The target is a DUF3562 domain-containing protein from Burkholderiaceae. Its binding site spans two helices and the loop between them, forming a hydrophobic patch with charged residues around the rim.

Target sequence: MTPTDASEVVQTIATETNTSSETVSKLYADTWAEFAENARIHDFVPLFVAKRVRATIKAGQKQPH

The starting design is a 92-residue minibinder: SEEERIDREVKAKLRPILSTVIRGLDEAGDDEKKKQKVVNFLAESLLNIMKEKGVSLYKAVKLLVELIPDNEQFRMAKYVFRAAEIVKAKLQ

A model of the two together, with the target as the first chain:
């Protein structure tokens, strides 16, 4: 069982998406709040958060000017 | 690799389970009794996969989340959390 270390997840996503750790960290925290509202235990929240953060960054990178 | 093979086998078992859960939630609407039956089904399914494939609850849930369509993730999250709580309680 491995509750996800948020800083490691943030760094991984930042590298994968060529996005600053600062930007990813803020999005991770905001997204965490959205999922955690419905969780009594938080062991599995990072799994949903990481997936959504990746999807959000990817969508933003394809937005035209 | 051996880990990649196990992941594929677990996902293969999870795909029909996920389809059944999504359909069950669609059919339940706002009926909490029907929703609870779906949650219980998911919990039992996770427990069976853990025993059959020798994977942890965390691993089984991780692989399940990877299969959930992006547009279902917010809806599914609370039911996945509830099912995982049931499994965790049974393991303690």
């Amino acid at each position: 069982m491995t509750p996800t270390d948020a800083s490691e997840v943030v760094q991984t996503i930042a590298t994968e998406t060529n996005t600053s750790s600062e930007t990813v960290s803020k999005l991770y925290a905001d997204t965490w709040a959205e999922f955690a509202e419905n969780a009594r235990i938080h062991d599995f929240v990072p799994l949903f958060v990481a997936k959504r953060v990746r999807a959000t960054i990817k969508a933003g990178q394809k937005q035209p000017h | 690799s051996e880990e990649e093979r196990i992941d594929r086998e677990v996902k293969a078992k999870l795909r029909p389970i996920l389809s059944t859960v999504i359909r069950g939630l669609d059919e339940a609407g706002d009926d909490e009794k029907k929703k609870q039956k779906v949650v219980n089904f998911l919990a039992e399914s996770l427990l069976n996969i853990m025993k059959e494939k020798g994977v942890s609850l965390y691993k089984a849930v991780k692989l399940l989340v990877e299969l959930i369509p992006d547009n279902e993730q917010f809806r599914m999250a609370k039911y996945v959390f509830r099912a995982a709580e049931i499994v965790k309680a049974k393991l303690q």

Binder helices 3 and 4 cover the target's F35, F44, L47 and F48. The binder loop joining those helices meets target K51, while the far end of helix 4 reaches R40 and I41 in the target's loop. Each design below adds substitutions to the best one so far, called the baseline. All structures and binding outcomes here are predicted by computation rather than measured.

The first design combines F74P and F81D in helix 4. Binder F74 rests against target E34, F35 and R52, and binder F81 against target A39, F44, V45 and F48. The pair is predicted to weaken binding greatly, and no reliable bound structure emerges. Proline probably disrupts the helix, though its effect cannot be separated from that of the aspartate.

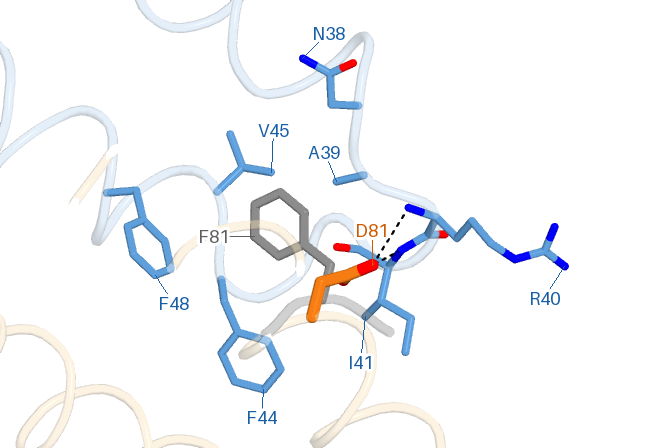
Binder F81D near target A39, F44, V45 and F48, with the old side chain in gray, the new one in orange and target residues in blue. Each close-up shows one of several predicted models, with close polar atoms joined by dashes; the text goes by what most predictions agree on, which may be fewer bonds.

Next come Y58A, which removes a helix 3 ring lying on target F44 and L47, and F81V, which shrinks another neighbor of target F44. This design is far inferior by the score and cannot be placed confidently on the target. Trimming both aromatics may leave too much of the hydrophobic patch uncovered.

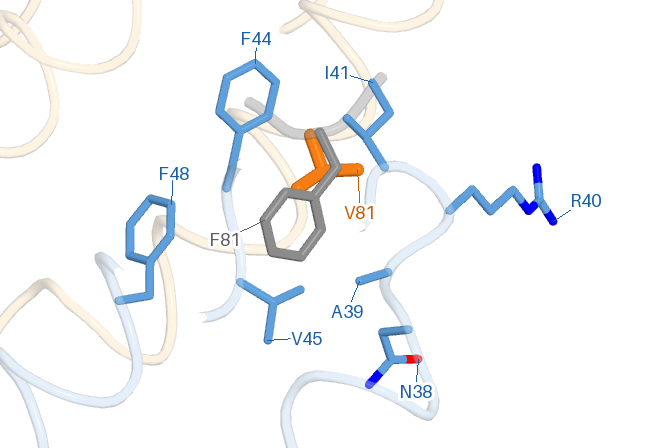
Binder F81V with target A39, F44, V45 and F48.

I68E changes a binder loop residue that touches target F48 and makes a backbone hydrogen bond to target K51. With it, A84H enlarges a side chain facing target F44. Predicted binding weakens sharply, leaving no dependable pose. A charge beside one phenylalanine, or crowding against the other, could be responsible.

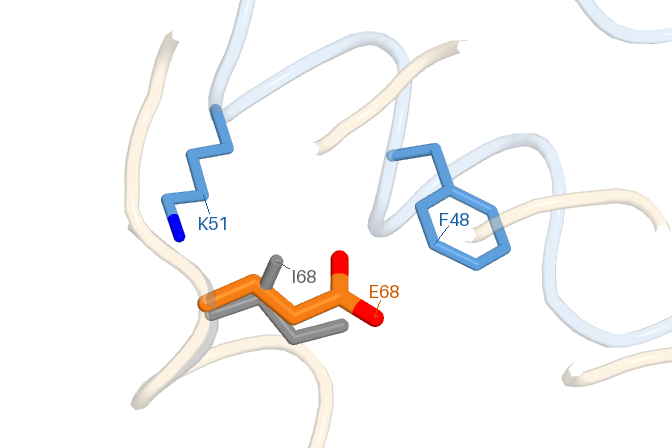
Binder I68E beside target F48 and K51.

Q73R, F74L and E85A all fall on helix 4. In the baseline, Q73 leans on target K51, F74 on target E34, F35 and R52, and E85 touches target I41 while forming a salt bridge with R40. The score rates this combination far inferior. There is no trustworthy structure to explain why, but an arginine near the target's positive K51 and R52 is a plausible liability.

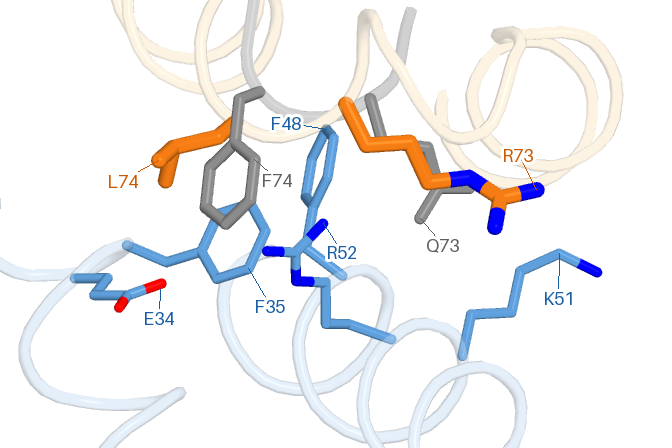
Binder Q73R and F74L among target E34, F35, K51 and R52.

On helix 3, V61R replaces a valine nestled against target F44 and L47, and K62Q replaces a lysine that also meets L47. Together they are predicted to weaken binding severely, and the binder's position becomes uncertain. A long, charged arginine probably fits poorly where a compact hydrophobic residue sat.

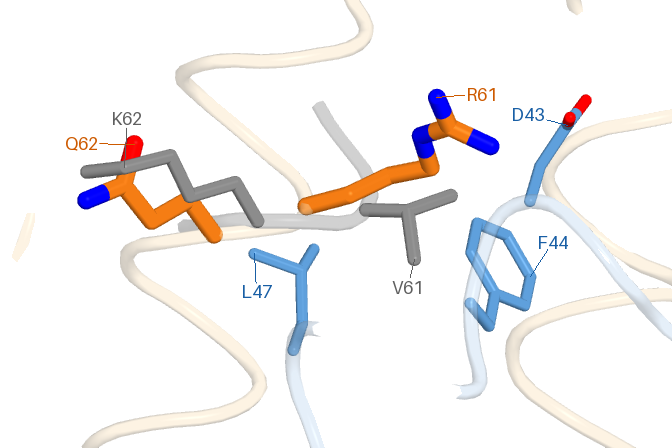
Binder V61R and K62Q near target D43, F44 and L47.

Another design pairs V61W with F81M, changing residues that approach target F44 from helices 3 and 4. It is far inferior by the score, with no convincing complex. Both replacements are hydrophobic, so shape may be the problem, with tryptophan perhaps too large for the valine's space.

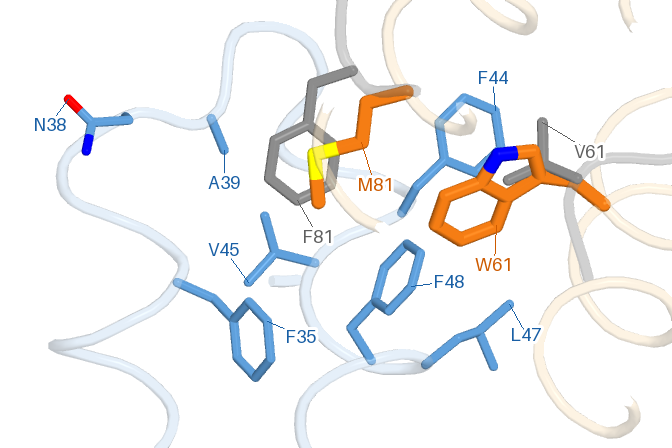
Binder V61W and F81M around target F44, L47 and F48.

K62F puts a ring where the binder's lysine contacts target L47, while A77I enlarges a helix 4 alanine tucked against target F35 and F48. The prediction is much weaker binding, without a settled pose. Alanine may allow a close approach that branched isoleucine prevents, although K62F could also contribute.

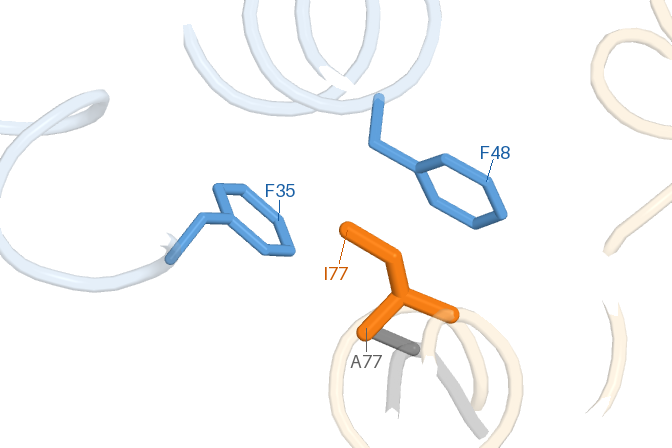
Binder A77I facing target F35 and F48.

Q73I and F74Y alter neighbors near the start of helix 4, where the glutamine touches target K51 and the phenylalanine touches target E34, F35 and R52. This pair is predicted to strengthen binding, and both substitutions enter the baseline. Binder I73 reaches target F35 and R52 as well as K51, Y74 stays on target E34 and F35, and binder D70 gains contact with target A55. Isoleucine plausibly suits a surface made of an aromatic ring and the hydrocarbon stems of lysine and arginine, but the tyrosine may share the credit.

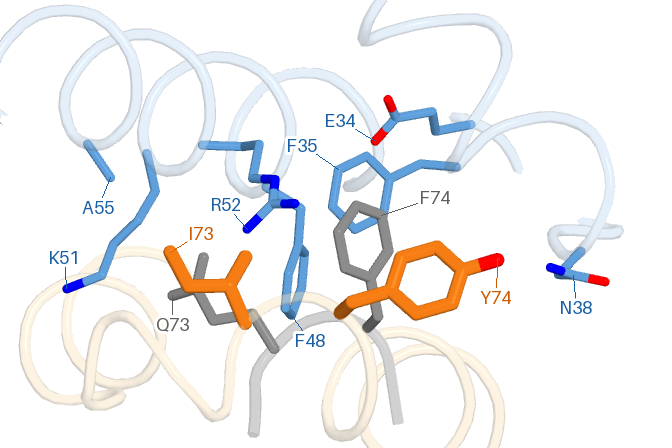
Binder Q73I and F74Y with target E34, F35, K51, R52 and A55.

Y58L then shortens the binder side chain over target F44 and L47, and A77K lengthens the one against target F35 and F48. By the score, the result is far inferior to the new baseline. No reliable pose is available, but pushing a charged lysine into a snug aromatic site seems costly.

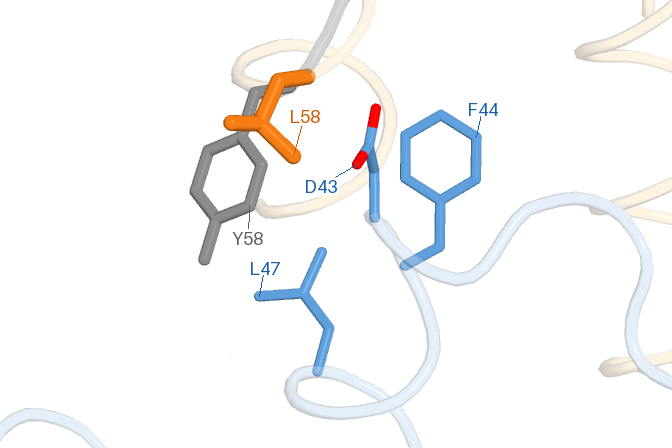
Binder Y58L near target D43, F44 and L47.

The next design carries V61Y, I68M and K88H. Binder V61 sits on target F44, I68 meets target F48 and K51, and K88 forms a salt bridge with target D43. Binding is predicted to weaken greatly. Y61 and M68 keep their predecessors' partners, H88 trades the salt bridge for contact with target I41, and binder F81 picks up target F35. These contacts do not explain so large a drop, though bulk at position 61 is again a suspect.

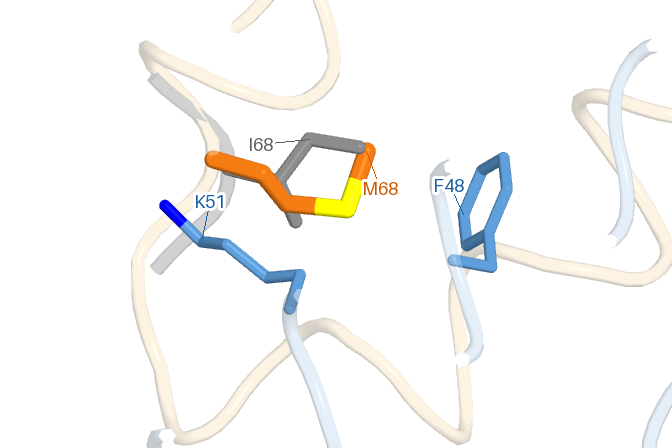
Binder I68M beside target F48 and K51.

F81D now appears with K88M, removing the binder's ring from target A39, F44, V45 and F48 and its salt bridge to target D43. The design is superior by the score, so both substitutions carry forward. Binder D81 lies against target R40 and I41 and hydrogen-bonds to their backbone, while M88 rests on target I41.

Loops often expose backbone NH groups that a carboxylate can pair with, which may compensate for the lost aromatic packing. The same F81D was part of a large loss when paired with F74P in the starting design, so a poor combination need not rule out each of its members.

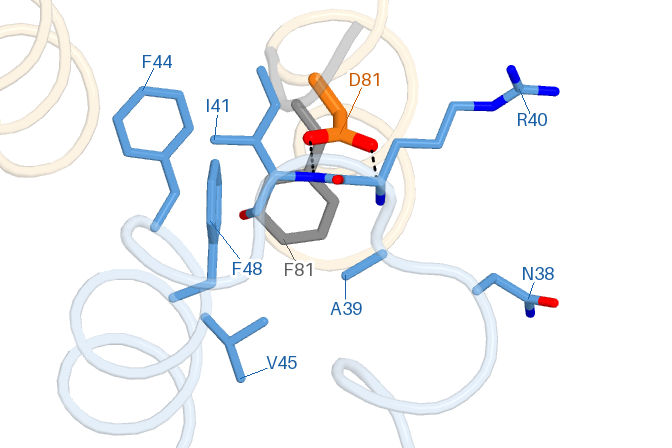
Binder F81D with target A39, R40, I41 and F44.

V80I slightly enlarges a binder residue touching target F48, and E85I replaces the glutamate salt-bridged to target R40. The two are predicted to weaken binding. I80 still meets target F48, and I85 lies on target R40 and I41. Elsewhere, binder D70 gains a salt bridge to target K51 and I73 reaches target F48, but binder V65 loses target L47. Extra bulk at position 80 may shift the central packing, though neither substitution is tested alone.

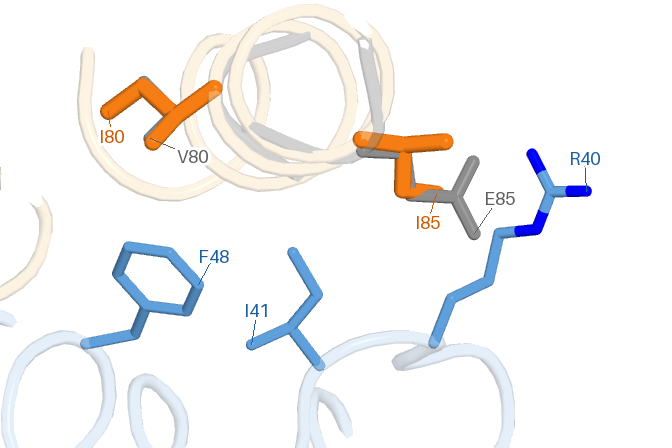
Binder V80I and E85I with target R40, I41 and F48.

V65F changes a helix 3 valine surrounded by target L47, F48 and K51. Its companion, D70I, changes a loop aspartate that touches target A55 and forms a salt bridge with target K58. This design scores as far inferior, and its bound arrangement is unresolved. Crowding at the center and loss of a charge pair at the rim are both reasonable explanations.

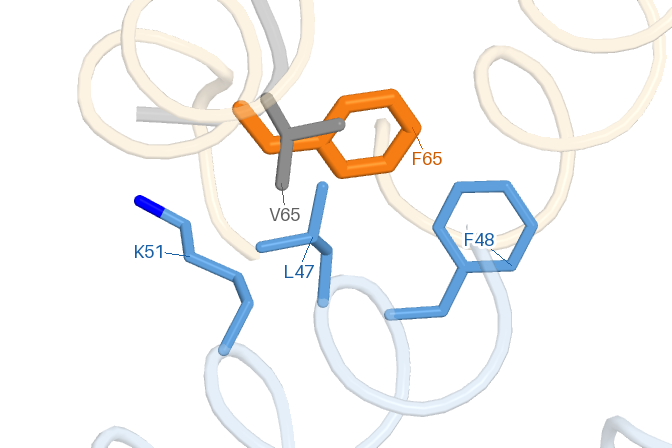
Binder V65F among target L47, F48 and K51.

Back on helix 4, I73N, A77Y and E85D are tried together. The isoleucine contacts target F35, K51 and R52, the alanine target F35 and F48, and the glutamate target R40. A large weakening of binding is predicted. N73 and Y77 hydrogen-bond to the target backbone at F48 and F35 respectively, but N73 loses target F35 and R52, and D85 only grazes the target loop. Binder E66 loses its backbone bond to target K51, and D70 switches its salt bridge from target K58 to K51. The new hydrogen bonds apparently cannot repay the disturbed fit.

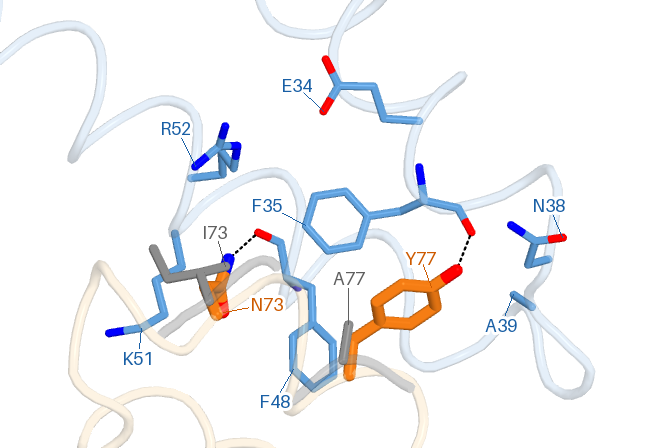
Binder I73N and A77Y near target F35, A39, F48 and K51.

E2N, K62E and Y74E each alter the binder's charge. E2, in helix 1, has no lasting contact with the target, while K62 touches target L47 and Y74 now touches target F35. The set is predicted to strengthen binding and becomes the baseline. N2 remains off the interface and E62 keeps target L47. E74 holds on to target F35 and adds a salt bridge to R52, with which binder D70 also gains a backbone hydrogen bond. The new charge pair may outweigh the repulsion between binder E74 and nearby target E34, although the gain belongs to the whole set.

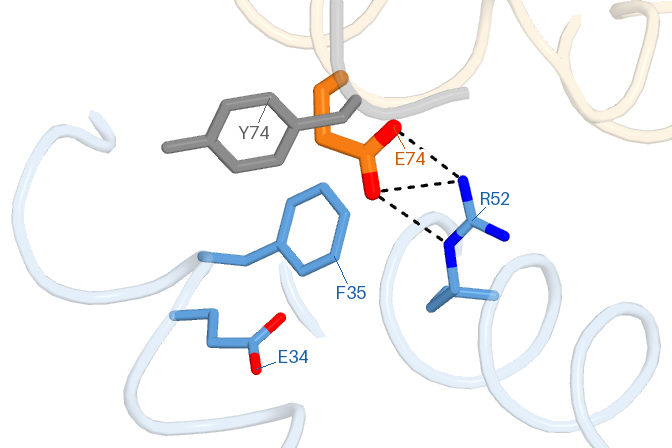
Binder Y74E with target E34, F35 and R52.

E85V removes the binder's salt bridge to target R40, and V87T changes a helix 4 residue with no consistent target contact. By the score this design is superior, and both substitutions are kept. V85 lies against target R40 and I41, while T87 still has no steady partner. A compact hydrophobic residue may suit this loop, but isoleucine reached the same residues in an inferior design. The contacts alone cannot say whether size or the accompanying substitutions make the difference.

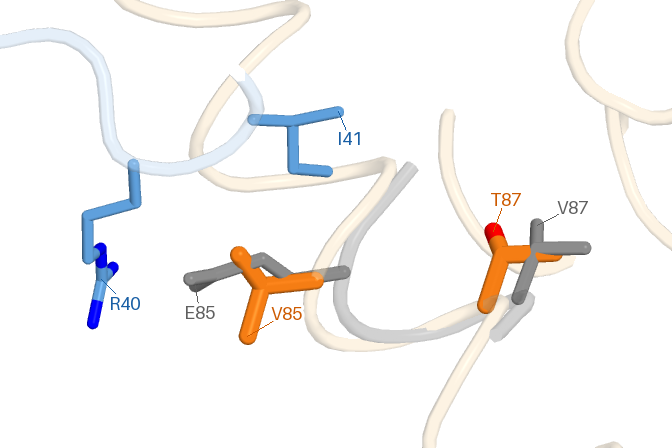
Binder E85V and V87T with target R40 and I41.

That design is the best overall, far superior to the start by the score and with a confidently predicted interface. It carries E2N, K62E, Q73I, F74E, F81D, E85V, V87T and K88M.

Final sequence: SNEERIDREVKAKLRPILSTVIRGLDEAGDDEKKKQKVVNFLAESLLNIMKEKGVSLYKAVELLVELIPDNEIERMAKYVDRAAVITMAKLQ

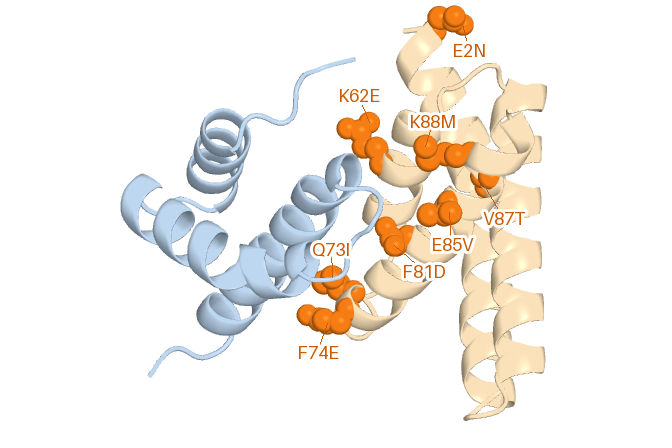
The whole final complex, with the target in pale blue, the binder in pale orange and side chains that differ from the start as orange spheres.

For this target, the predictions favor a closely fitted hydrophobic center. Binder L57, Y58, V61 and A84 cover target F44, while binder V65, I68, A77 and V80 surround target F48. Compact side chains seem preferable here, since every design that enlarges position 61, 65, 77, 80 or 84 fares worse. So do those that trim Y58 or replace I68, although all these substitutions come with others.

At the rim, the predictions favor matching the local chemistry. Toward target K51, R52 and K58, that means a hydrophobic residue at binder position 73, acidic residues at 70 and 74, and preserved backbone hydrogen bonds from the end of helix 3 and the following loop. Toward target R40 and I41, it means an aspartate at binder position 81 to engage the backbone, with valine at 85 and methionine at 88 alongside. The changes they suggest avoiding are proline within helix 4, a positive charge at position 73, and added bulk or charge at the small central positions.